# Designing a minibinder against a bacterial glyoxalase-family protein

The starting design was a 94-residue minibinder that laid an N-terminal loop and two helices against a bacterial glyoxalase/bleomycin resistance protein/dioxygenase. Every structure and binding effect described here is a computational prediction, not a measurement.

Target sequence: MSQLLALRPFVPAKDFELSKRFYEALGFRISHQDDNIAMMKAEGFSFILQNFYVKEFAENCMLQMLVRDVDAWWREVDPEALSSRFSVNPARAPAIQSWGMKVGFVFDPSGVLWHVGEVPF

Starting binder sequence: DLDPRIRHRYEITREQLPRYLAAAFLEYAERIGGDERKRRALLELFLVAVRALERPGTPPSEIWARLRERSKESPEAKEAFRGIWESIMERAAR

Predicted structure:
Amino acid sequence: MSQLLALRPFVPAKDFELSKRFYEALGFRISHQDDNIAMMKAEGFSFILQNFYVKEFAENCMLQMLVRDVDAWWREVDPEALSSRFSVNPARAPAIQSWGMKVGFVFDPSGVLWHVGEVPF
Amino acid sequence: DLDPRIRHRYEITREQLPRYLAAAFLEYAERIGGDERKRRALLELFLVAVRALERPGTPPSEIWARLRERSKESPEAKEAFRGIWESIMERAAR
């Protein structure tokens, strides 16, 4: 059996305070933080938001969030409104891709790209 | 143009998809053996795929949409659809 207890990516932030607000609006909560990091949690999952930014790293950072019903998640969160509110690249509503997943795309304030998808089953 | 990061390395063309589907259906058929409910569910998904592929211009996203919709008919259809999709993802990752 696996010895693994958690797996947490570090996610950069150009504006640490702005990114915290963005991820809270997206549905995460902060469980721990200091000046350098914020532990961002949703359900049993987490990532570490870093007060650290290099443009090339942030703009090449991609993460995937799988949800049970991406259309329902999209209605509840309304990422297009968040994109407008936070002045980031517009979110793209969920659509079935050539590989069969239904996927929406969300940019954070630092240029990090989230694939928000549901498995086709 | 789309952000390059939105394009996925699993992009599957209309020309590739029939071969991937054929392989996946055969693999799944072998896995389920003689289970009558599972075989019927698989056959029904197969017929949806064949009908969708009759038009050469039908995009992969539409073919997937039809399969997904049909998969809602039963738990066996959902399971078969999952197996087909997983097989194709594994092949496309090579």
């Amino acid at each position: 059996m696996s010895q693994l207890l958690a797996l947490r990516p570090f996610v950069p932030a150009k504006d640490f305070e702005l990114s915290k607000r963005f991820y809270e609006a997206l549905g995460f909560r902060i469980s721990h933080q200091d000046d350098n990091i914020a532990m961002m949690k949703a359900e049993g999952f987490s990532f570490i938001l870093q007060n650290f930014y290099v443009k090339e790293f942030a703009e090449n950072c991609m993460l995937q969030m799988l949800v049970r019903d991406v259309d329902a998640w999209w209605r509840e969160v309304d990422p297009e409104a968040l994109s407008s509110r936070f002045s980031v690249n517009p979110a793209r509503a969920p659509a079935i891709q050539s590989w069969g997943m239904k996927v929406g795309f969300v940019f954070d304030p630092s240029g990090v790209l989230w694939h928000v998808g549901e498995v086709p089953f | 143009d789309l952000d390059p990061r939105i394009r996925h390395r699993y992009e599957i063309t209309r020309e590739q998809l029939p071969r991937y589907l054929a392989a996946a259906f055969l693999e799944y058929a072998e896995r389920i053996g003689g289970d009558e409910r599972k075989r019927r569910a698989l056959l029904e998904l197969f017929l949806v795929a064949v009908r969708a592929l009759e038009r050469p211009g039908t995009p992969p996203s539409e073919i997937w949409a039809r399969l997904r919709e049909r998969s809602k008919e039963s738990p066996e259809a959902k399971e078969a659809f999952r197996g087909i999709w997983e097989s194709i993802m594994e092949r496309a990752a090579r």

The binder's loop ran across the target's strand residues Phe105, Phe107, Leu113 and His115, then passed target Ser98 and Trp99. Helix 3 placed Trp64 against that same target loop and paired Arg68 with target Glu118. Helix 4 set Phe81, Arg82 and Trp85 against the target's last residues, Pro120 and Phe121. Each round made swaps in the binder and was compared with the best design so far.

## Round 1: arginine 5 to phenylalanine, proline 60 to serine

Computed binding was essentially unchanged, so the starting design stayed. In the loop, Arg5 had touched target Glu59 and hydrogen-bonded to the backbone of target Gly111; Phe5 lay against target Phe107 instead, perhaps an even trade. In helix 3, Ser60 kept the proline's contact with target Ser98.

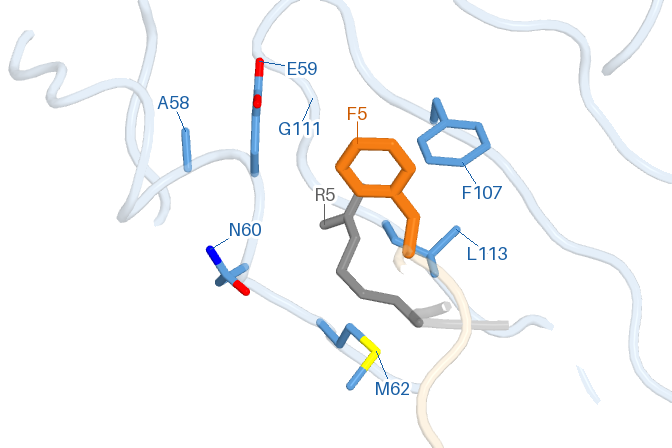
Arginine 5 to phenylalanine near target Glu59, Phe107 and Gly111, with the old side chain gray, the new one orange and target residues blue. Each close-up shows one of several predicted models, with close polar atoms joined by dashes; only those that persist from model to model count as bonds in the text.

## Round 2: arginine 5 to tyrosine, lysine 78 to phenylalanine

This pair underperformed badly in silico and was dropped. No reliable pose emerged, leaving no new contacts to read. Lys78, in helix 4, had only grazed target Phe121, and the old contacts did not explain so large a loss.

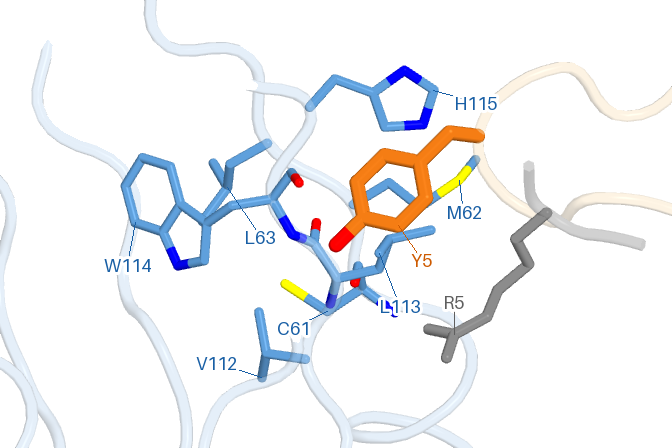
Arginine 5 to tyrosine, laid onto the earlier pose near target Met62, Leu113 and His115.

## Round 3: arginine 5 to valine, arginine 82 to tyrosine

The prediction hardly moved, and neither swap was kept. Val5 made no lasting contact, suggesting that the arginine's hydrogen bond was dispensable. In helix 4, Tyr82 leaned on target Phe121 as Arg82 had, while binder Trp85 exchanged that partner for target Gly100.

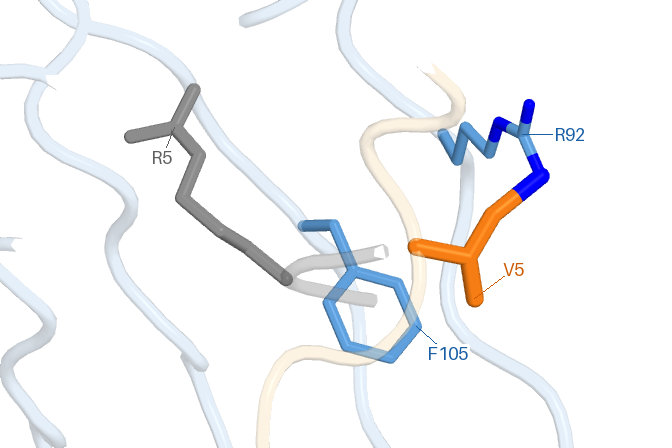
Arginine 5 to valine near target Arg92 and Phe105, with the old binder laid onto the new pose.

## Round 4: isoleucine 6 to serine, tyrosine 10 to leucine

Computed binding went up, making this the best design so far. Ser6 gave up the isoleucine's contacts with target Phe105 and Leu113, while Leu10 replaced tyrosine against target Trp99. A compact aliphatic side chain may have suited that indole ring better, but the contacts alone did not explain the gain.

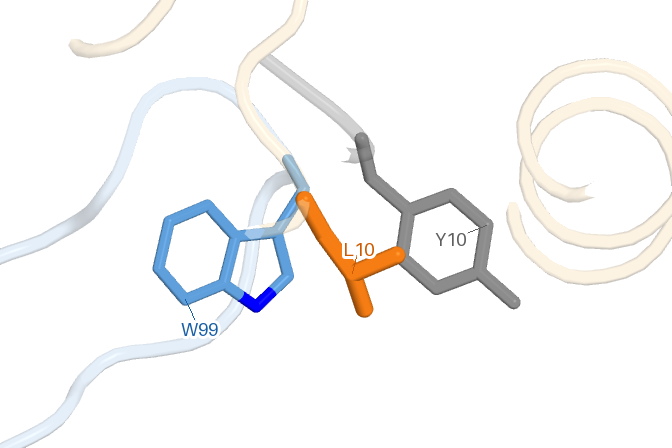
Tyrosine 10 to leucine beside target Trp99.

## Round 5: leucine 10 to valine, glutamate 11 to glutamine, tryptophan 85 to methionine

The variant was predicted to bind more weakly and was set aside. Val10 still met target Trp99, and Gln11 still hydrogen-bonded to target Ser98. Met85 lay against target Gly100, Met101 and Pro120 but lost the tryptophan's contact with target Phe121 and its hydrogen bond to the target Trp99 backbone. Those losses may have outweighed additions elsewhere, including a salt bridge from binder Asp1 to target Arg92.

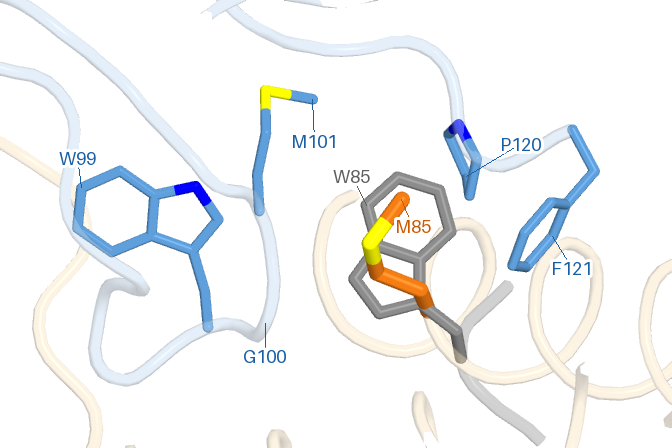
Tryptophan 85 to methionine among target Trp99, Met101, Pro120 and Phe121.

## Round 6: glutamate 11 to aspartate, tryptophan 85 to tyrosine

These swaps brought a predicted gain and were carried forward. The shorter Asp11 preserved the hydrogen bond to target Ser98, perhaps with less flexibility to surrender. Tyr85 kept a ring against target Pro120 and Phe121 and reached target Gly100, though this model lacked the tryptophan's hydrogen bond. Binder Leu2 also settled against target Trp99 and Phe105. Neither swap could be credited alone.

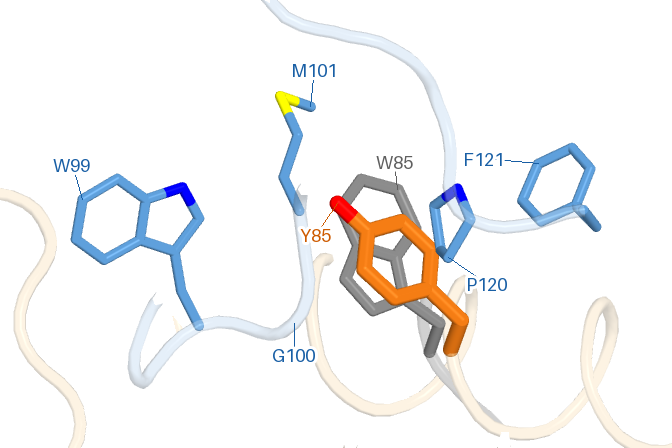
Tryptophan 85 to tyrosine near target Gly100, Pro120 and Phe121.

## Round 7: aspartate 1 to asparagine, arginine 68 to isoleucine, glycine 83 to alanine

The trio outperformed the best design so far in silico and replaced it. Ile68 traded the salt bridge with target Glu118 for nonpolar contact with target Pro120; exposed salt bridges often earn little because water competes for both charges. Asn1 lost a backbone hydrogen bond to target Arg92. Ala83 made no regular contact but may have steadied helix 4. The pose also shifted: binder Leu2 let go, and binder Arg7 reached target Met62 and the backbones of target Glu59 and Gly111.

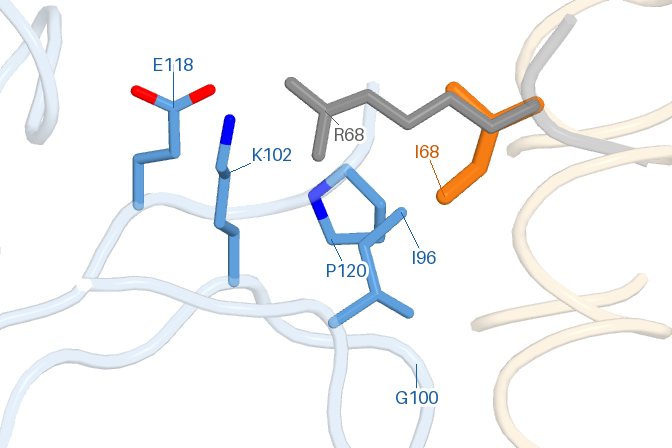
Arginine 68 to isoleucine near target Glu118 and Pro120.

## Round 8: asparagine 1 to isoleucine, leucine 2 to isoleucine, phenylalanine 81 to methionine

Computed binding went down, so the round 7 design stayed. Ile1 found no partner, and Ile2 merely brushed target Phe107. Met81 held target Pro120 but lost target Phe121, plausibly because a flexible chain covered less than a ring. Binder Arg7 also lost its newly acquired contacts.

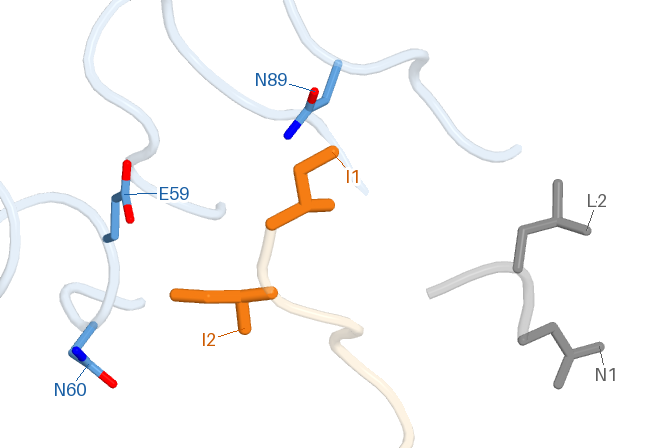
Asparagine 1 and leucine 2 to isoleucine near target Glu59, Asn60 and Asn89, with the old binder laid onto the new pose.

## Round 9: histidine 8 to arginine, glutamate 86 to lysine

A large predicted loss ruled this pair out, and no dependable pose was found. His8 had nestled among target Met62, Trp99 and His115, where a long, charged arginine might have been hard to fit. Glu86 had only skimmed target Phe121, but its charge reversal in helix 4 could also have contributed.

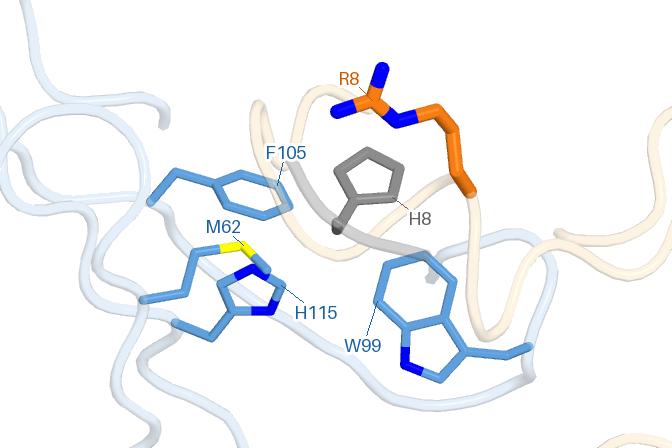
Histidine 8 to arginine, laid onto the earlier pose among target Met62, Trp99 and His115.

## Round 10: aspartate 3 to arginine, arginine 7 to lysine, phenylalanine 81 to histidine

These swaps were predicted to destabilize the complex severely and were discarded. Arg3 gained only a glancing contact with target Phe107. Lys7 kept the charge but neither the arginine's backbone hydrogen bonds nor its packing. The more polar His81 retained target Pro120 and lost target Phe121. Binder Tyr85 also lacked a hydrogen bond to the target Trp99 backbone that the round 7 design had.

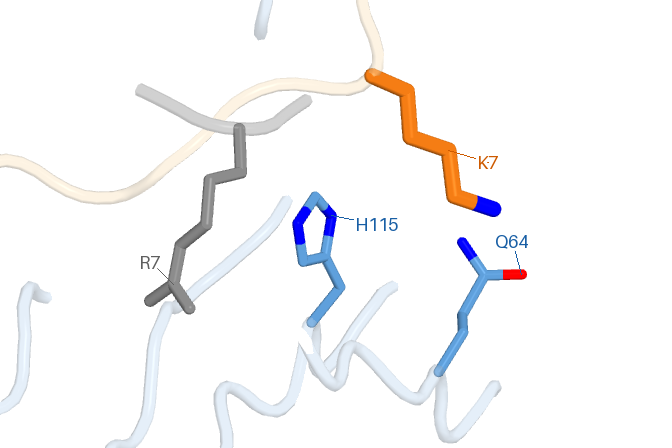
Arginine 7 to lysine near target Gln64 and His115, with the old binder laid onto the new pose.

## Round 11: asparagine 1 to aspartate, leucine 10 to tyrosine, aspartate 11 to glycine

The variant underperformed in silico and was not kept. Asp1 regained target Arg92, and Tyr10 reached beyond target Trp99 to Met62 and His115. However, Gly11 had no side chain to hydrogen-bond with target Ser98, and the pose shifted, detaching binder Arg7 from its partners. Broader contact at position 10 evidently did not compensate.

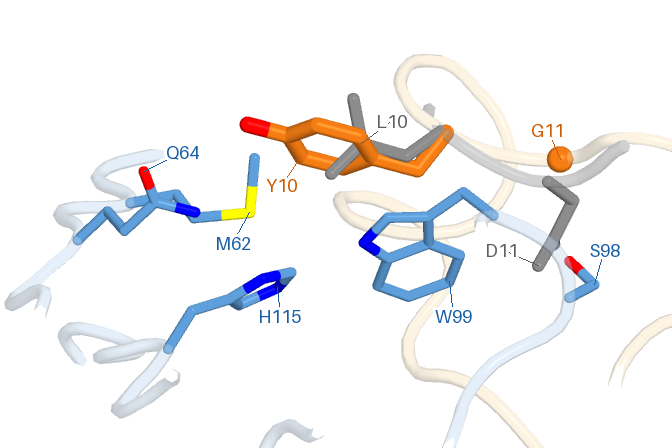
Leucine 10 to tyrosine and aspartate 11 to glycine near target Ser98, Trp99 and His115.

## Round 12: isoleucine 12 to asparagine, tryptophan 64 to histidine, tyrosine 85 to isoleucine

Computed binding fell steeply, leaving no trustworthy pose, and the swaps were dropped. All three original residues had hydrogen-bonded to target Ser98 or Trp99 while packing around that loop. Smaller or more polar replacements probably dismantled this enclosure, though their shares could not be separated.

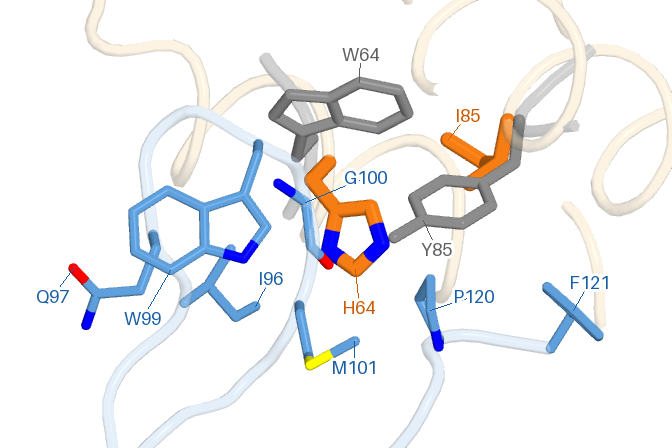
Tyrosine 85 to isoleucine and tryptophan 64 to histidine, laid onto the earlier pose near target Trp99, Gly100 and Pro120.

## Round 13: leucine 10 to phenylalanine, alanine 65 to serine, methionine 89 to leucine

The result was a predicted loss, so the round 7 design remained. Phe10 still met target Trp99, and Ser65, like the alanine, scarcely reached target Ile96. In helix 4, Leu89 largely lost the methionine's contact with target Trp99, perhaps for lack of reach. Binder Tyr85 lost its hydrogen bond too.

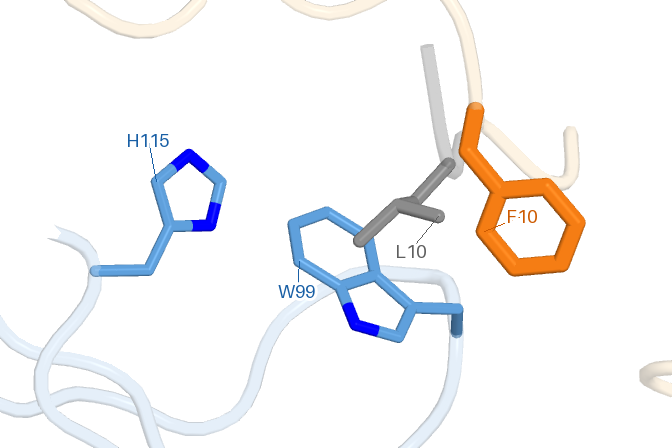
Leucine 10 to phenylalanine near target Trp99 and His115.

## Round 14: isoleucine 12 to phenylalanine, phenylalanine 81 to tyrosine

This design was predicted to bind far more weakly and was rejected. Phe12 kept target Ser98 and Trp99, and Tyr81 kept target Pro120 and Phe121, so their contacts did not explain the drop. The added bulk may have forced the accompanying shift in pose, in which binder Arg5 took over target Glu59 from Arg7.

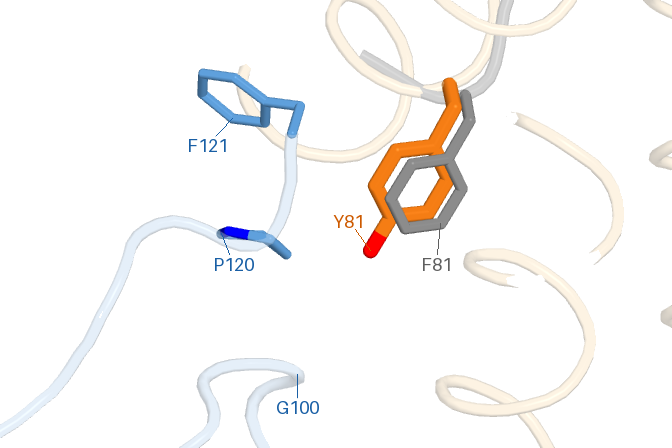
Phenylalanine 81 to tyrosine near target Gly100, Pro120 and Phe121.

## Round 15: serine 6 to glutamine, histidine 8 to glycine, glutamate 73 to arginine

Predicted to bind more tightly, this became the best design so far. Where serine had no partner, Gln6 lay against target Leu113 and made a backbone hydrogen bond with target His115. Gly8 gave up most of the histidine's contacts, possibly freeing the loop to resettle: binder Leu2 met target Phe105, and Arg7 moved onto target Trp99. Arg73, in helix 3, remained off the interface.

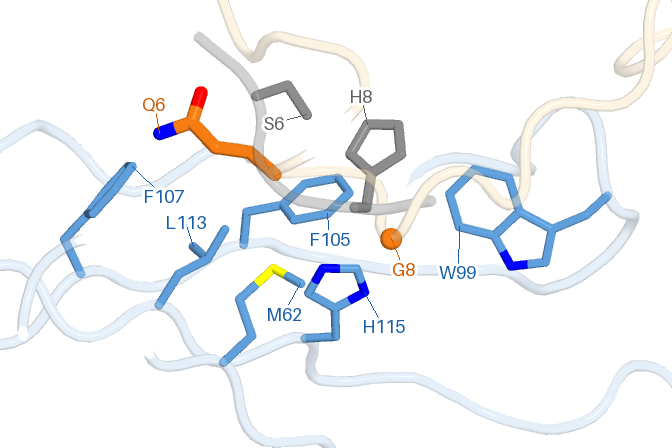
Histidine 8 to glycine and serine 6 to glutamine near target Met62, Leu113 and His115.

## Round 16: aspartate 11 to methionine, isoleucine 12 to asparagine, tyrosine 85 to phenylalanine

Computed binding dropped sharply, and the round 15 design stayed. Met11 lost the hydrogen bond to target Ser98, and Asn12 released both target Ser98 and Trp99. Phe85 kept its packing but, lacking a hydroxyl, could not bond to the target Trp99 backbone. Binder Leu2 also left its target partners, suggesting a broadly loosened loop.

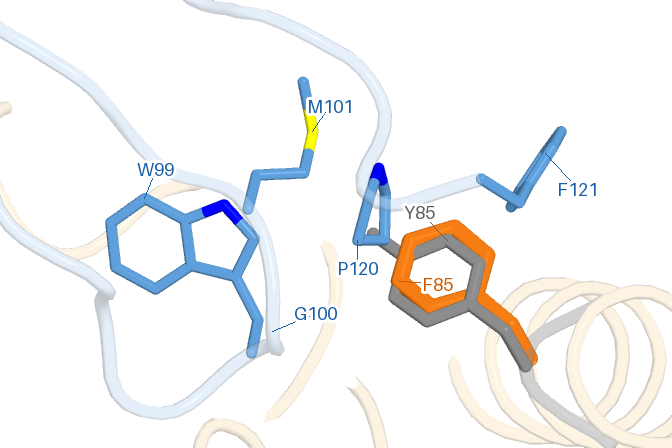
Tyrosine 85 to phenylalanine near target Trp99, Pro120 and Phe121.

## Round 17: glutamine 6 to alanine, tyrosine 85 to tryptophan

The pair was predicted to destabilize the complex and was not adopted. Ala6 touched target Phe105 but lost target Leu113 and His115. Trp85 preserved the hydrogen bond to target Trp99, exchanging target Gly100 for Met101. Binder Leu2 and Arg7 also shed contacts, so either a looser loop or the larger ring could have been responsible.

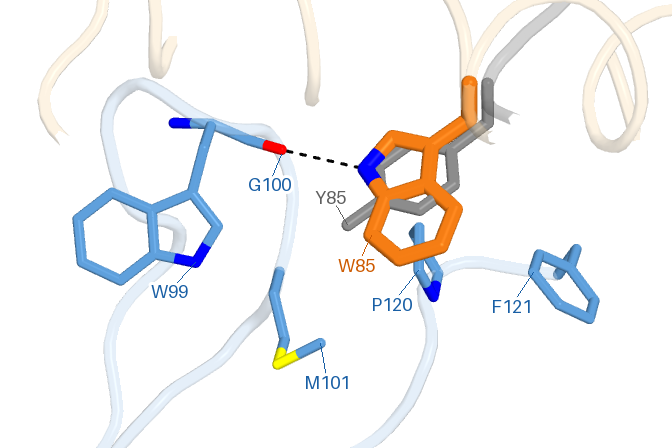
Tyrosine 85 to tryptophan near target Trp99, Gly100 and Met101.

## Round 18: glutamine 6 to methionine, proline 60 to histidine, phenylalanine 81 to valine

These swaps underperformed by a wide margin in silico, gave no credible pose and were discarded. They replaced residues that had held target Leu113 and His115, Ser98, and Pro120 and Phe121, respectively. Valine may have been too short to replace the ring, but no single cause was isolated.

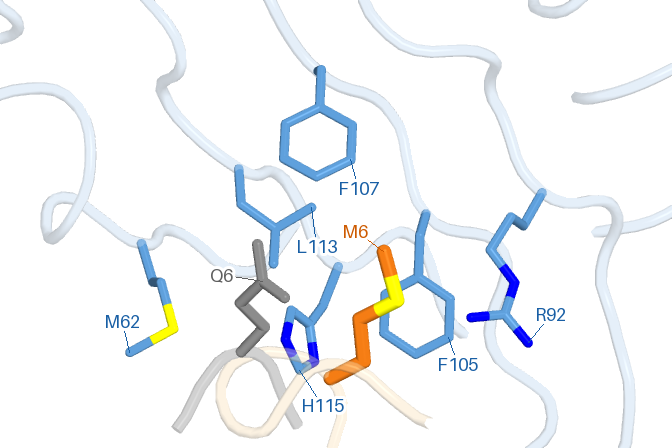
Glutamine 6 to methionine, laid onto the earlier pose near target Phe105, Leu113 and His115.

## The final design

The round 15 design was the overall best, predicted to bind far more tightly than the start, with a confidently modelled interface. It carried Asn1, Gln6, Gly8, Leu10, Asp11, Ile68, Arg73, Ala83 and Tyr85.

Final binder sequence: NLDPRQRGRLDITREQLPRYLAAAFLEYAERIGGDERKRRALLELFLVAVRALERPGTPPSEIWARLIERSKRSPEAKEAFRAIYESIMERAAR

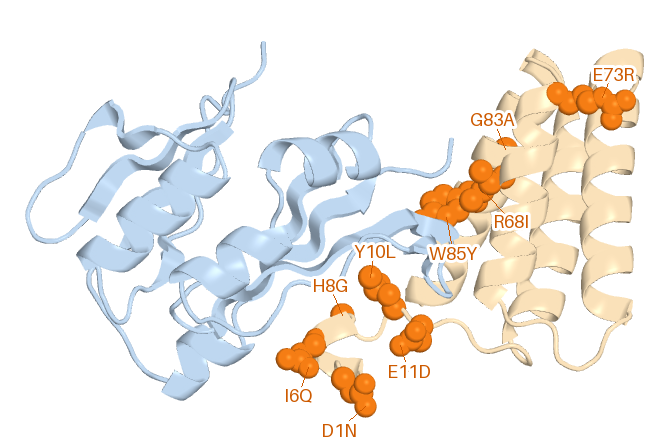
The final complex, with the target pale blue, the binder pale orange and side chains that differ from the start as orange spheres.

## What this target wants from a binder

Because swaps always came in groups, these preferences are inferences. The predictions favored enclosing the target's Ser98 and Trp99 loop. Binder Leu10, Ile12 and Met89 supplied nonaromatic, hydrophobic side chains against the tryptophan. Asp11 offered a short hydrogen-bond acceptor to the serine, while Trp64 and Tyr85 combined aromatic packing with hydrogen bonds to the target backbone.

At target Pro120 and Phe121, the predictions favored nonpolar cover from binder Ile68 and Phe81, alongside Tyr85. Over the target's strands, they favored a loop with Leu2 on target Phe105 and Phe107, Gln6 at target Leu113 and His115, and a small Gly8. Binder positions 5, 60 and 82 tolerated some substitutions.

The predictions argued against replacing binder Ile12 or Phe81, since every variant that did so fared worse, and against removing the hydrogen-bonding groups at positions 11 and 85. Extra bulk at positions 8 and 10 also appeared only in designs predicted to bind more weakly.